Q: The target is bacterial 6-carboxy-5,6,7,8-tetrahydropterin synthase: MYELMVKSDFASAHNLRDYKGKCERLHGHNYTVEAYFESRELRENGLAVDFTVLKAALNAVTEELDHKYLNEDVEFFKKNNTSAENIAKYIFDSLKDKTEPAKVVKVCVFESEKARACYYEKRSE

The starting design is a 77-residue minibinder: GKEEPRPFVLSFLMKHKGKELPVVAFFDEVNGIASLERVVSLEGFELDDLTESHKEQIRKVAKENGYDKVSFEPYKR

Predicted structure:
Amino acid sequence: MYELMVKSDFASAHNLRDYKGKCERLHGHNYTVEAYFESRELRENGLAVDFTVLKAALNAVTEELDHKYLNEDVEFFKKNNTSAENIAKYIFDSLKDKTEPAKVVKVCVFESEKARACYYEKRSE
Amino acid sequence: GKEEPRPFVLSFLMKHKGKELPVVAFFDEVNGIASLERVVSLEGFELDDLTESHKEQIRKVAKENGYDKVSFEPYKR
């Protein structure tokens, strides 16, 4: 089993709802994303998958979020709170089945160097 | 290396029509110049509607965050 990781950055605006559903003030964040992949196999060249392929897949997703007001510009976030947790799940779901033979297993979203949220699913061993 | 644009945002309260509005200003930075690409607010004004007063406020916030040079023309691709 091999693990691979790639990073991307994006900047977005959002309104986050508090636990009572009240909309917080409009804020912007400079996000860093880490995406983790696993593969059981190597190709004949000794690579599980090219890192440029993984990076391109992640960048395609983060570019959809970059310079966006998430609550209005991204359909998923019209229905879901714009928390780091939901952003991590959105990116995870967007990468799923896009990077074979490597499989996405975890996505972490950093809204600062001191705070991150990760989404992962149980590995189907 | 190649100089590629670096995206970033600043969040602040901007004076507009006698009120303070929360805004998010999106920039691309190349070679120390922060080019304003988008301003988002809940009051719905557009980039072309920025007054000189708005631009002065944006320059001040950018300077407080380490960006001495601001362009109000979007960065060319």
């Amino acid at each position: 089993m091999y693990e691979l990781m790639v990073k991307s950055d994006f900047a977005s605006a959002h309104n986050l709802r508090d636990y009572k559903g009240k909309c917080e003030r409009l804020h912007g964040h400079n996000y860093t994303v880490e995406a983790y992949f696993e593969s059981r196999e190597l190709r004949e060249n000794g690579l599980a998958v090219d890192f440029t392929v993984l990076k391109a897949a992640l960048n395609a997703v983060t570019e959809e979020l970059d310079h966006k007001y998430l609550n209005e510009d991204v359909e998923f976030f019209k229905k879901n709170n714009t928390s780091a947790e939901n952003i991590a799940k959105y990116i995870f779901d967007s990468l799923k089945d896009k990077t074979e033979p490597a499989k996405v297993v975890k996505v972490c979203v950093f809204e600062s160097e001191k705070a991150r949220a990760c989404y992962y699913e149980k590995r189907s061993e | 290396g190649k100089e590629e644009p670096r995206p970033f945002v600043l969040s602040f309260l901007m004076k507009h029509k006698g009120k303070e509005l929360p805004v998010v200003a999106f920039f691309d930075e190349v070679n120390g110049i922060a080019s304003l690409e988008r301003v988002v607010s809940l009051e719905g004004f557009e980039l072309d509607d920025l007054t000189e007063s708005h631009k002065e406020q944006i320059r001040k916030v950018a300077k407080e965050n380490g960006y001495d040079k601001v362009s109000f023309e979007p960065y060319k691709r």

How does it sit?

A: Its sheet lies against the target. On the first strand, Val9 makes a backbone hydrogen bond to target Asn30. On the second, Val24 and Phe26 cover a patch around target Ala13. On the third, Arg38 forms a salt bridge with target Asp73. These structures, and every effect on binding, are computed rather than measured.

Q: Would the binder mutations Val24Tyr and Asp28Gln hurt binding?

A: Yes, they are predicted to hurt badly. Val24 nestles against target Ala13, Leu26, His27 and Gly28, while Asp28 grazes target His67. The variant has no reliable placement. Tyrosine may be too bulky here, but this step cannot separate the mutations.

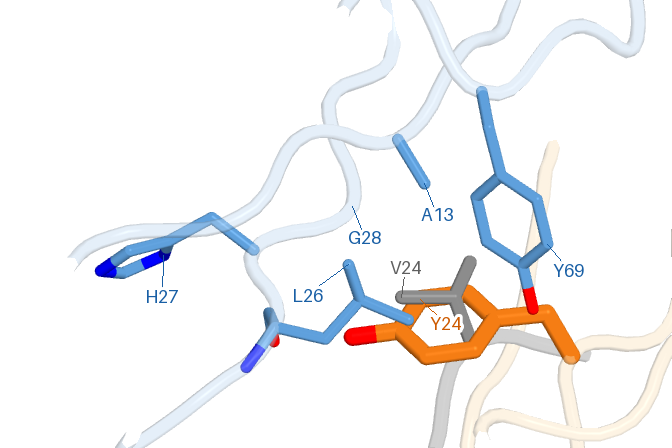
Val24Tyr, with the old side chain gray, the new one orange, and target residues including Ala13 and Leu26 blue. In every panel, a dashed line is a polar contact in that particular model; a bond that most other predictions lack is treated as absent in the text.

Q: Would Ser41Thr bind better or worse than the baseline, our best design so far?

A: About the same, by prediction, so serine stays. Either loop residue only brushes target Leu26, apparently leaving the added methyl little to do.

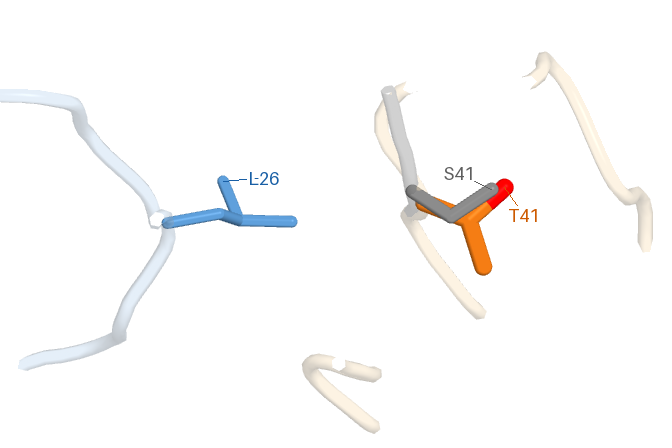
Ser41Thr beside target Leu26.

Q: Does Phe26Trp sacrifice binding strength?

A: No, predicted strength is preserved. Tryptophan keeps phenylalanine's contacts with target Ala11, Ser12, Ala13 and His67, reaches Lys68 and Tyr69, and hydrogen-bonds to Ala11's backbone. The extra contacts bring no clear benefit, so Phe26 stays.

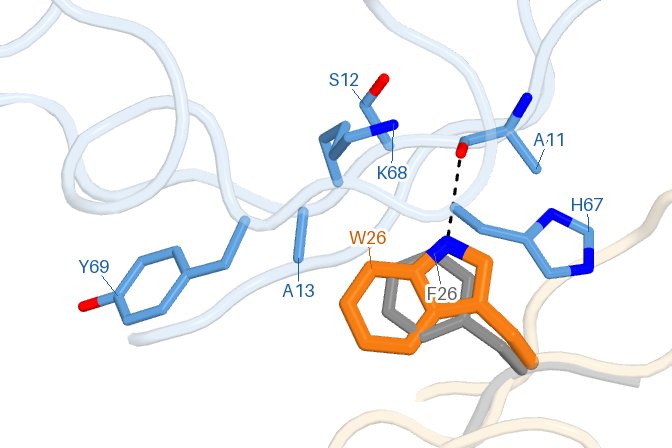
Phe26Trp among target Ala11, His67, Lys68 and Tyr69.

Q: Would Pro22Glu, Val24Gln and Phe26Trp together strengthen the grip?

A: No, the modelled grip weakens greatly. With no dependable pose, the old packing, including Pro22 against target Arg25, has no clear replacement. Tryptophan alone is tolerated, which casts suspicion on the other mutations, perhaps the polar amide in valine's snug site.

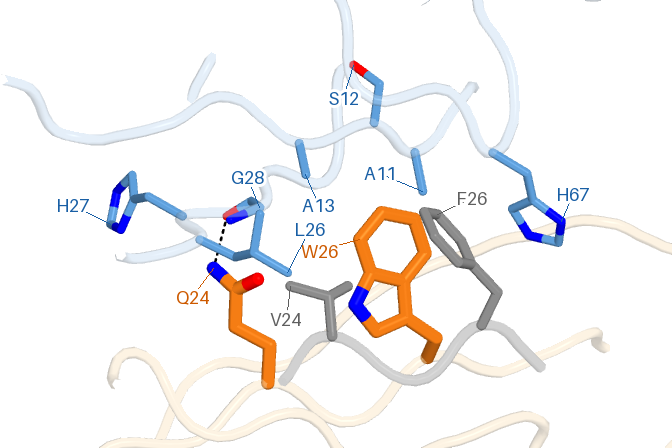
Phe26Trp and Val24Gln near target Ala13, Leu26 and His67.

Q: Would Val9Thr, Val24Glu and Leu42Ala be a gain or a loss?

A: A large predicted loss, without a convincing bound arrangement. In the baseline, Val9 touches target Ala11, Gly28 and His29, and Leu42 meets target Tyr69. Burying a charge at binder position 24 could be costly, though all three mutations reduce hydrophobicity.

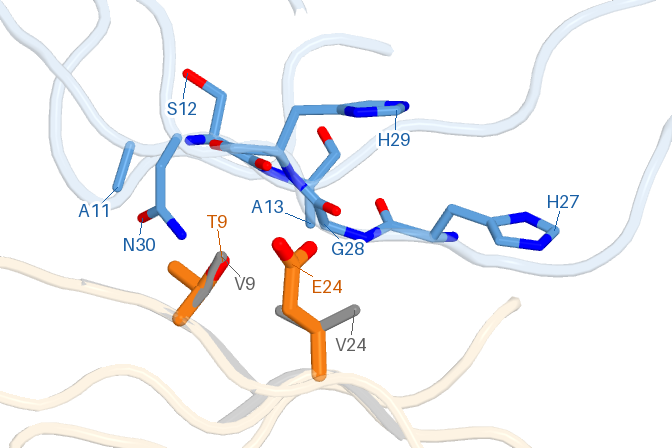
Val9Thr and Val24Glu laid onto the earlier pose, near target Ala11, Ala13 and Gly28.

Q: Would Val40His, Ser71Asp and Pro74Lys hurt how the binder sticks?

A: Yes, they are expected to hurt, and the placement becomes uncertain. Of the original residues, only Val40 steadily touches the target, at Leu26 and Tyr69. Histidine may fit poorly there, or the other mutations may disturb the fold.

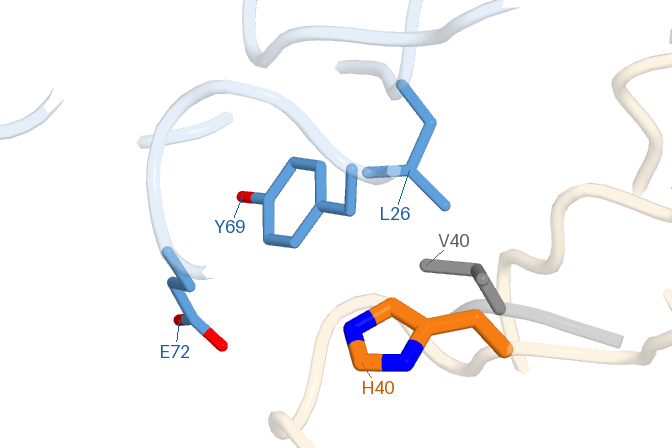
Val40His near target Leu26, Tyr69 and Glu72.

Q: Would Leu42Glu bind better or worse than the baseline?

A: Better, by prediction, and it becomes the baseline. Leucine rests on target Tyr69, whereas glutamate hydrogen-bonds to target Asn15 and lies against Leu26, which binder Val40 stops touching. This loop position seems to suit a side chain that can both pack and accept a hydrogen bond.

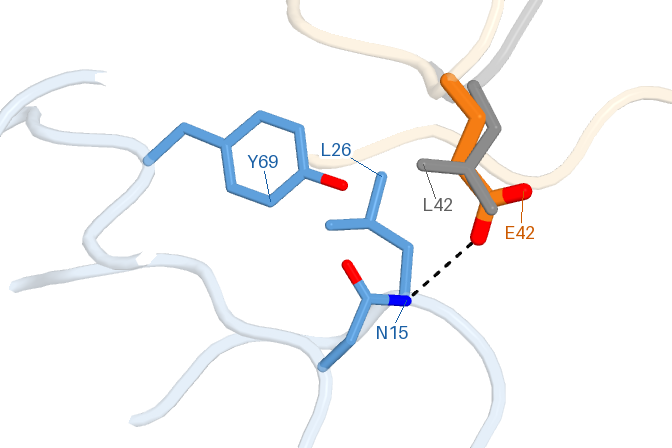
Leu42Glu with target Asn15, Leu26 and Tyr69.

Q: Does Phe27Pro sacrifice strength?

A: Yes, computed strength falls. Phe27's backbone hydrogen-bonds to target His67, which proline hardly reaches. Proline lacks an amide hydrogen and may distort the strand. Binder Arg38 and Glu42 also lose their bonds to target His67 and Asn15, although binder Glu37 gains one to His67.

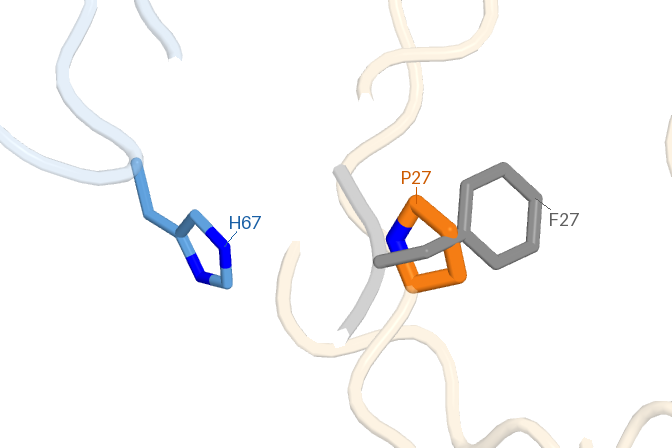
Phe27Pro beside target His67.

Q: Would Val24Ala strengthen the grip?

A: Yes, it is predicted to, and it is carried forward. Alanine gives up valine's packing and only skims target Ala13 and Leu26, so the contacts do not explain the gain.

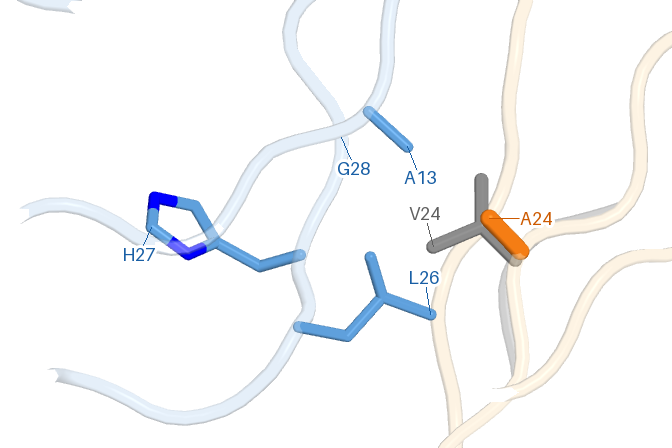
Val24Ala facing target Ala13, Leu26, His27 and Gly28.

Q: Would Val9Met be a gain or a loss?

A: A predicted loss. Methionine keeps valine's partners and backbone bond, but binder Ser11 loses its contact with target His27 and its bond to Gly28's backbone. The longer side chain may nudge its strand neighbour away.

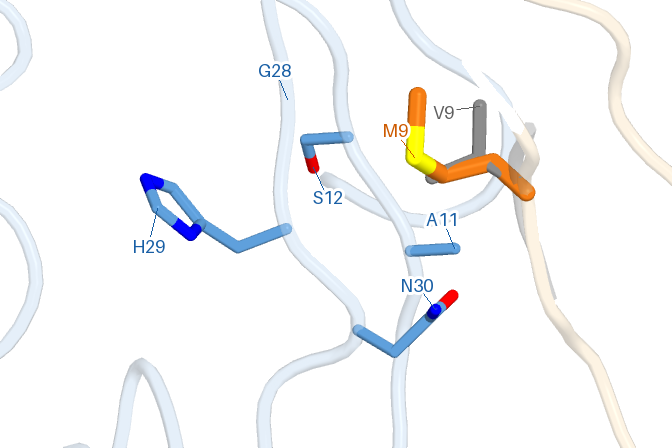
Val9Met near target Ala11, Gly28, His29 and Asn30.

Q: Would Val9Met hurt when combined with Ser11Asp and Ala24Val?

A: No, this combination is expected to help, and it becomes the baseline. Met9 adds packing against target Asn30, Asp11 holds serine's contacts with target His27 and Gly28, and Val24 refills its patch. Methionine's value seems to depend on its neighbours, though no single mutation can take the credit.

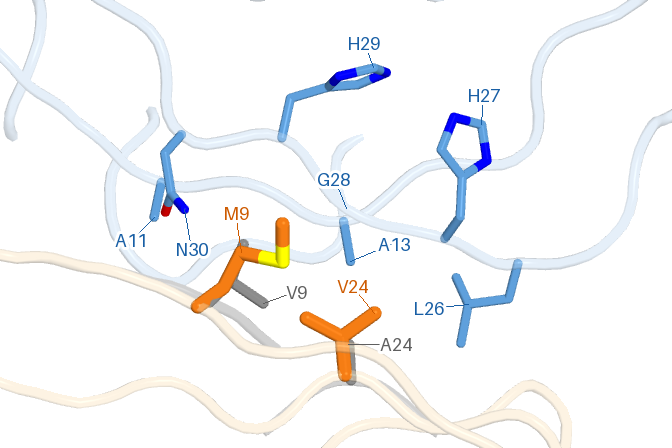
Val9Met and Ala24Val with target Ala13, Gly28 and Asn30.

Q: Would Arg38Phe bind better or worse?

A: Worse, in the prediction. Arginine bonds to the backbone of target His67 and pairs with Asp73, while phenylalanine merely leans on His67. A nonpolar ring probably cannot make up for those polar links.

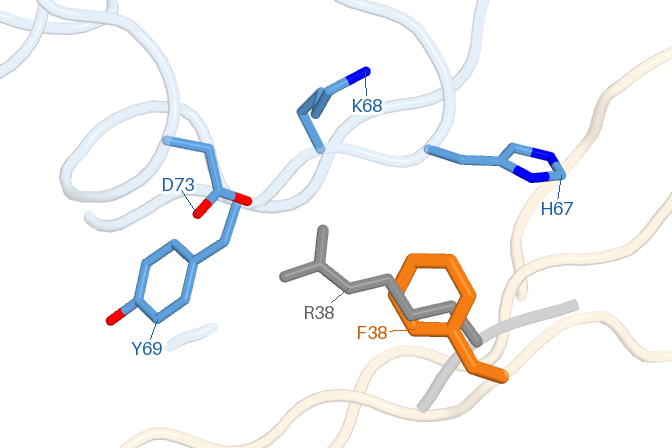
Arg38Phe near target His67 and Asp73.

Q: Does Glu37Gln with Glu46Ser sacrifice strength?

A: No, predicted strength improves, and both are kept. Binder residue 37 lies against target His67 before and after, and loop residue 46 has no lasting contact either way. Shedding negative charge may suit a site bearing target Asp66 and Asp73, but neither mutation is isolated.

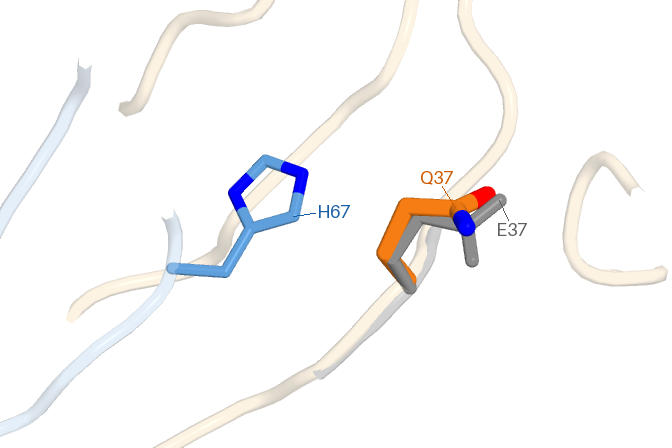
Glu37Gln beside target His67.

Q: Would Leu13Met with Asp28Glu strengthen the grip?

A: No, the computed grip weakens. Binder residue 13 still only grazes target Arg25. Glu28 keeps aspartate's hydrogen bond to target His67 and adds packing there, while remaining near the like-charged target Asp66. These contacts leave the decline unexplained.

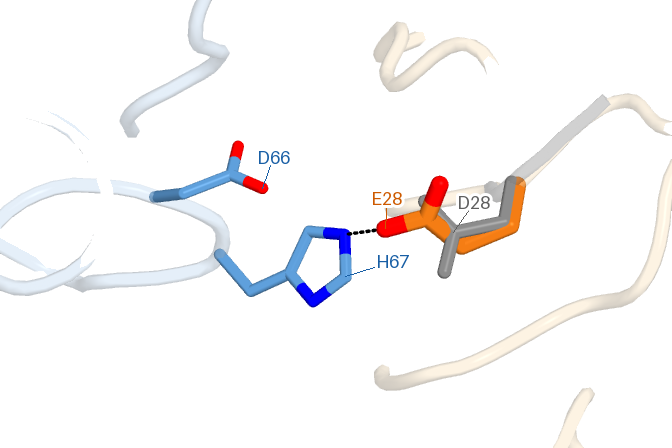
Asp28Glu with target Asp66 and His67.

Q: Would Met9Ala be a gain or a loss?

A: A modelled loss. The backbone bond to target Asn30 survives, but packing against Ala11, Gly28, His29 and Asn30 disappears. Binder Asp11 and Pro22 also lose packing, suggesting that bulk here helps seat the sheet.

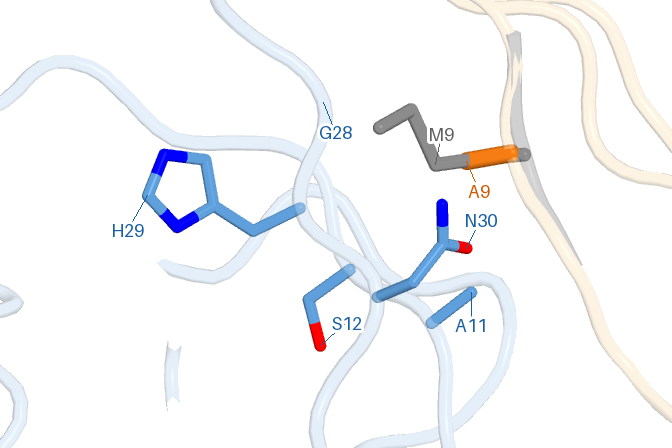
Met9Ala near target Ala11, His29 and Asn30.

Q: Would Phe26Thr hurt binding?

A: No real effect is predicted, so the baseline stands. Threonine gives up the ring's broad coverage but hydrogen-bonds to target His67. Binder Pro7 picks up target Phe10, and binder Val40 reaches target Ala13 and Leu26, which may compensate.

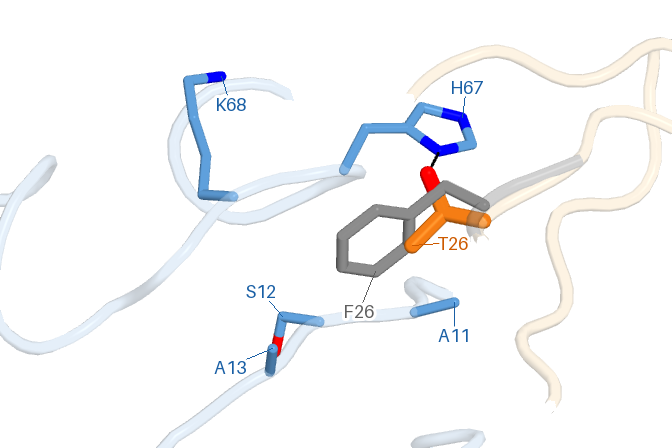
Phe26Thr among target Ala11, Ala13 and His67.

Q: Would Met9Ile with Asp11Glu bind better or worse?

A: Far worse, by prediction. Ile9 still touches target Gly28 and His29 but loses Ala11 and Asn30, including the backbone bond. Glu11 adds a hydrogen bond to target His27. Disrupted strand pairing is a plausible cause, though either mutation could be responsible.

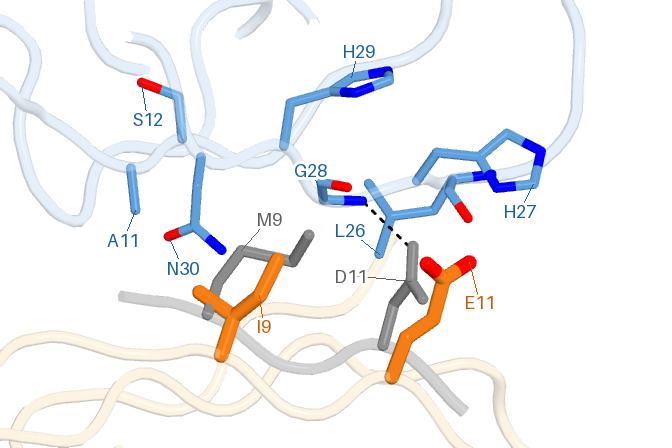
Met9Ile and Asp11Glu near target His27, Gly28, His29 and Asn30.

Q: Which design comes out best?

A: The one carrying Val9Met, Ser11Asp, Glu37Gln, Leu42Glu and Glu46Ser, with valine restored at position 24: GKEEPRPFMLDFLMKHKGKELPVVAFFDEVNGIASLQRVVSEEGFSLDDLTESHKEQIRKVAKENGYDKVSFEPYKR

It is predicted to bind far better than the start, with a confidently modelled interface.

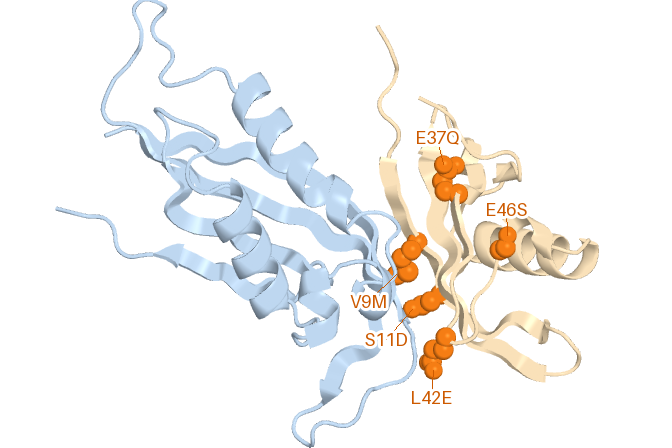
The final complex, with the target pale blue, the binder pale orange, and side chains that differ from the start as orange spheres.

Q: What does this target want from a binder?

A: The predictions favor a backbone bond from binder position 9 to target Asn30, with methionine there when Asp11 and Val24 accompany it. They favor a small nonpolar residue at 24, arginine at 38 to reach target Asp73, and glutamate at 42 to reach target Asn15. Neutral residues at binder positions 37 and 46 help as a pair, while 26 tolerates phenylalanine, tryptophan or threonine.

In the binder, they argue against proline at 27, alanine at 9 and phenylalanine at 38. Bulky or polar residues at 24, and Ile9 with Glu11, also look risky, though that evidence comes only from combined mutations.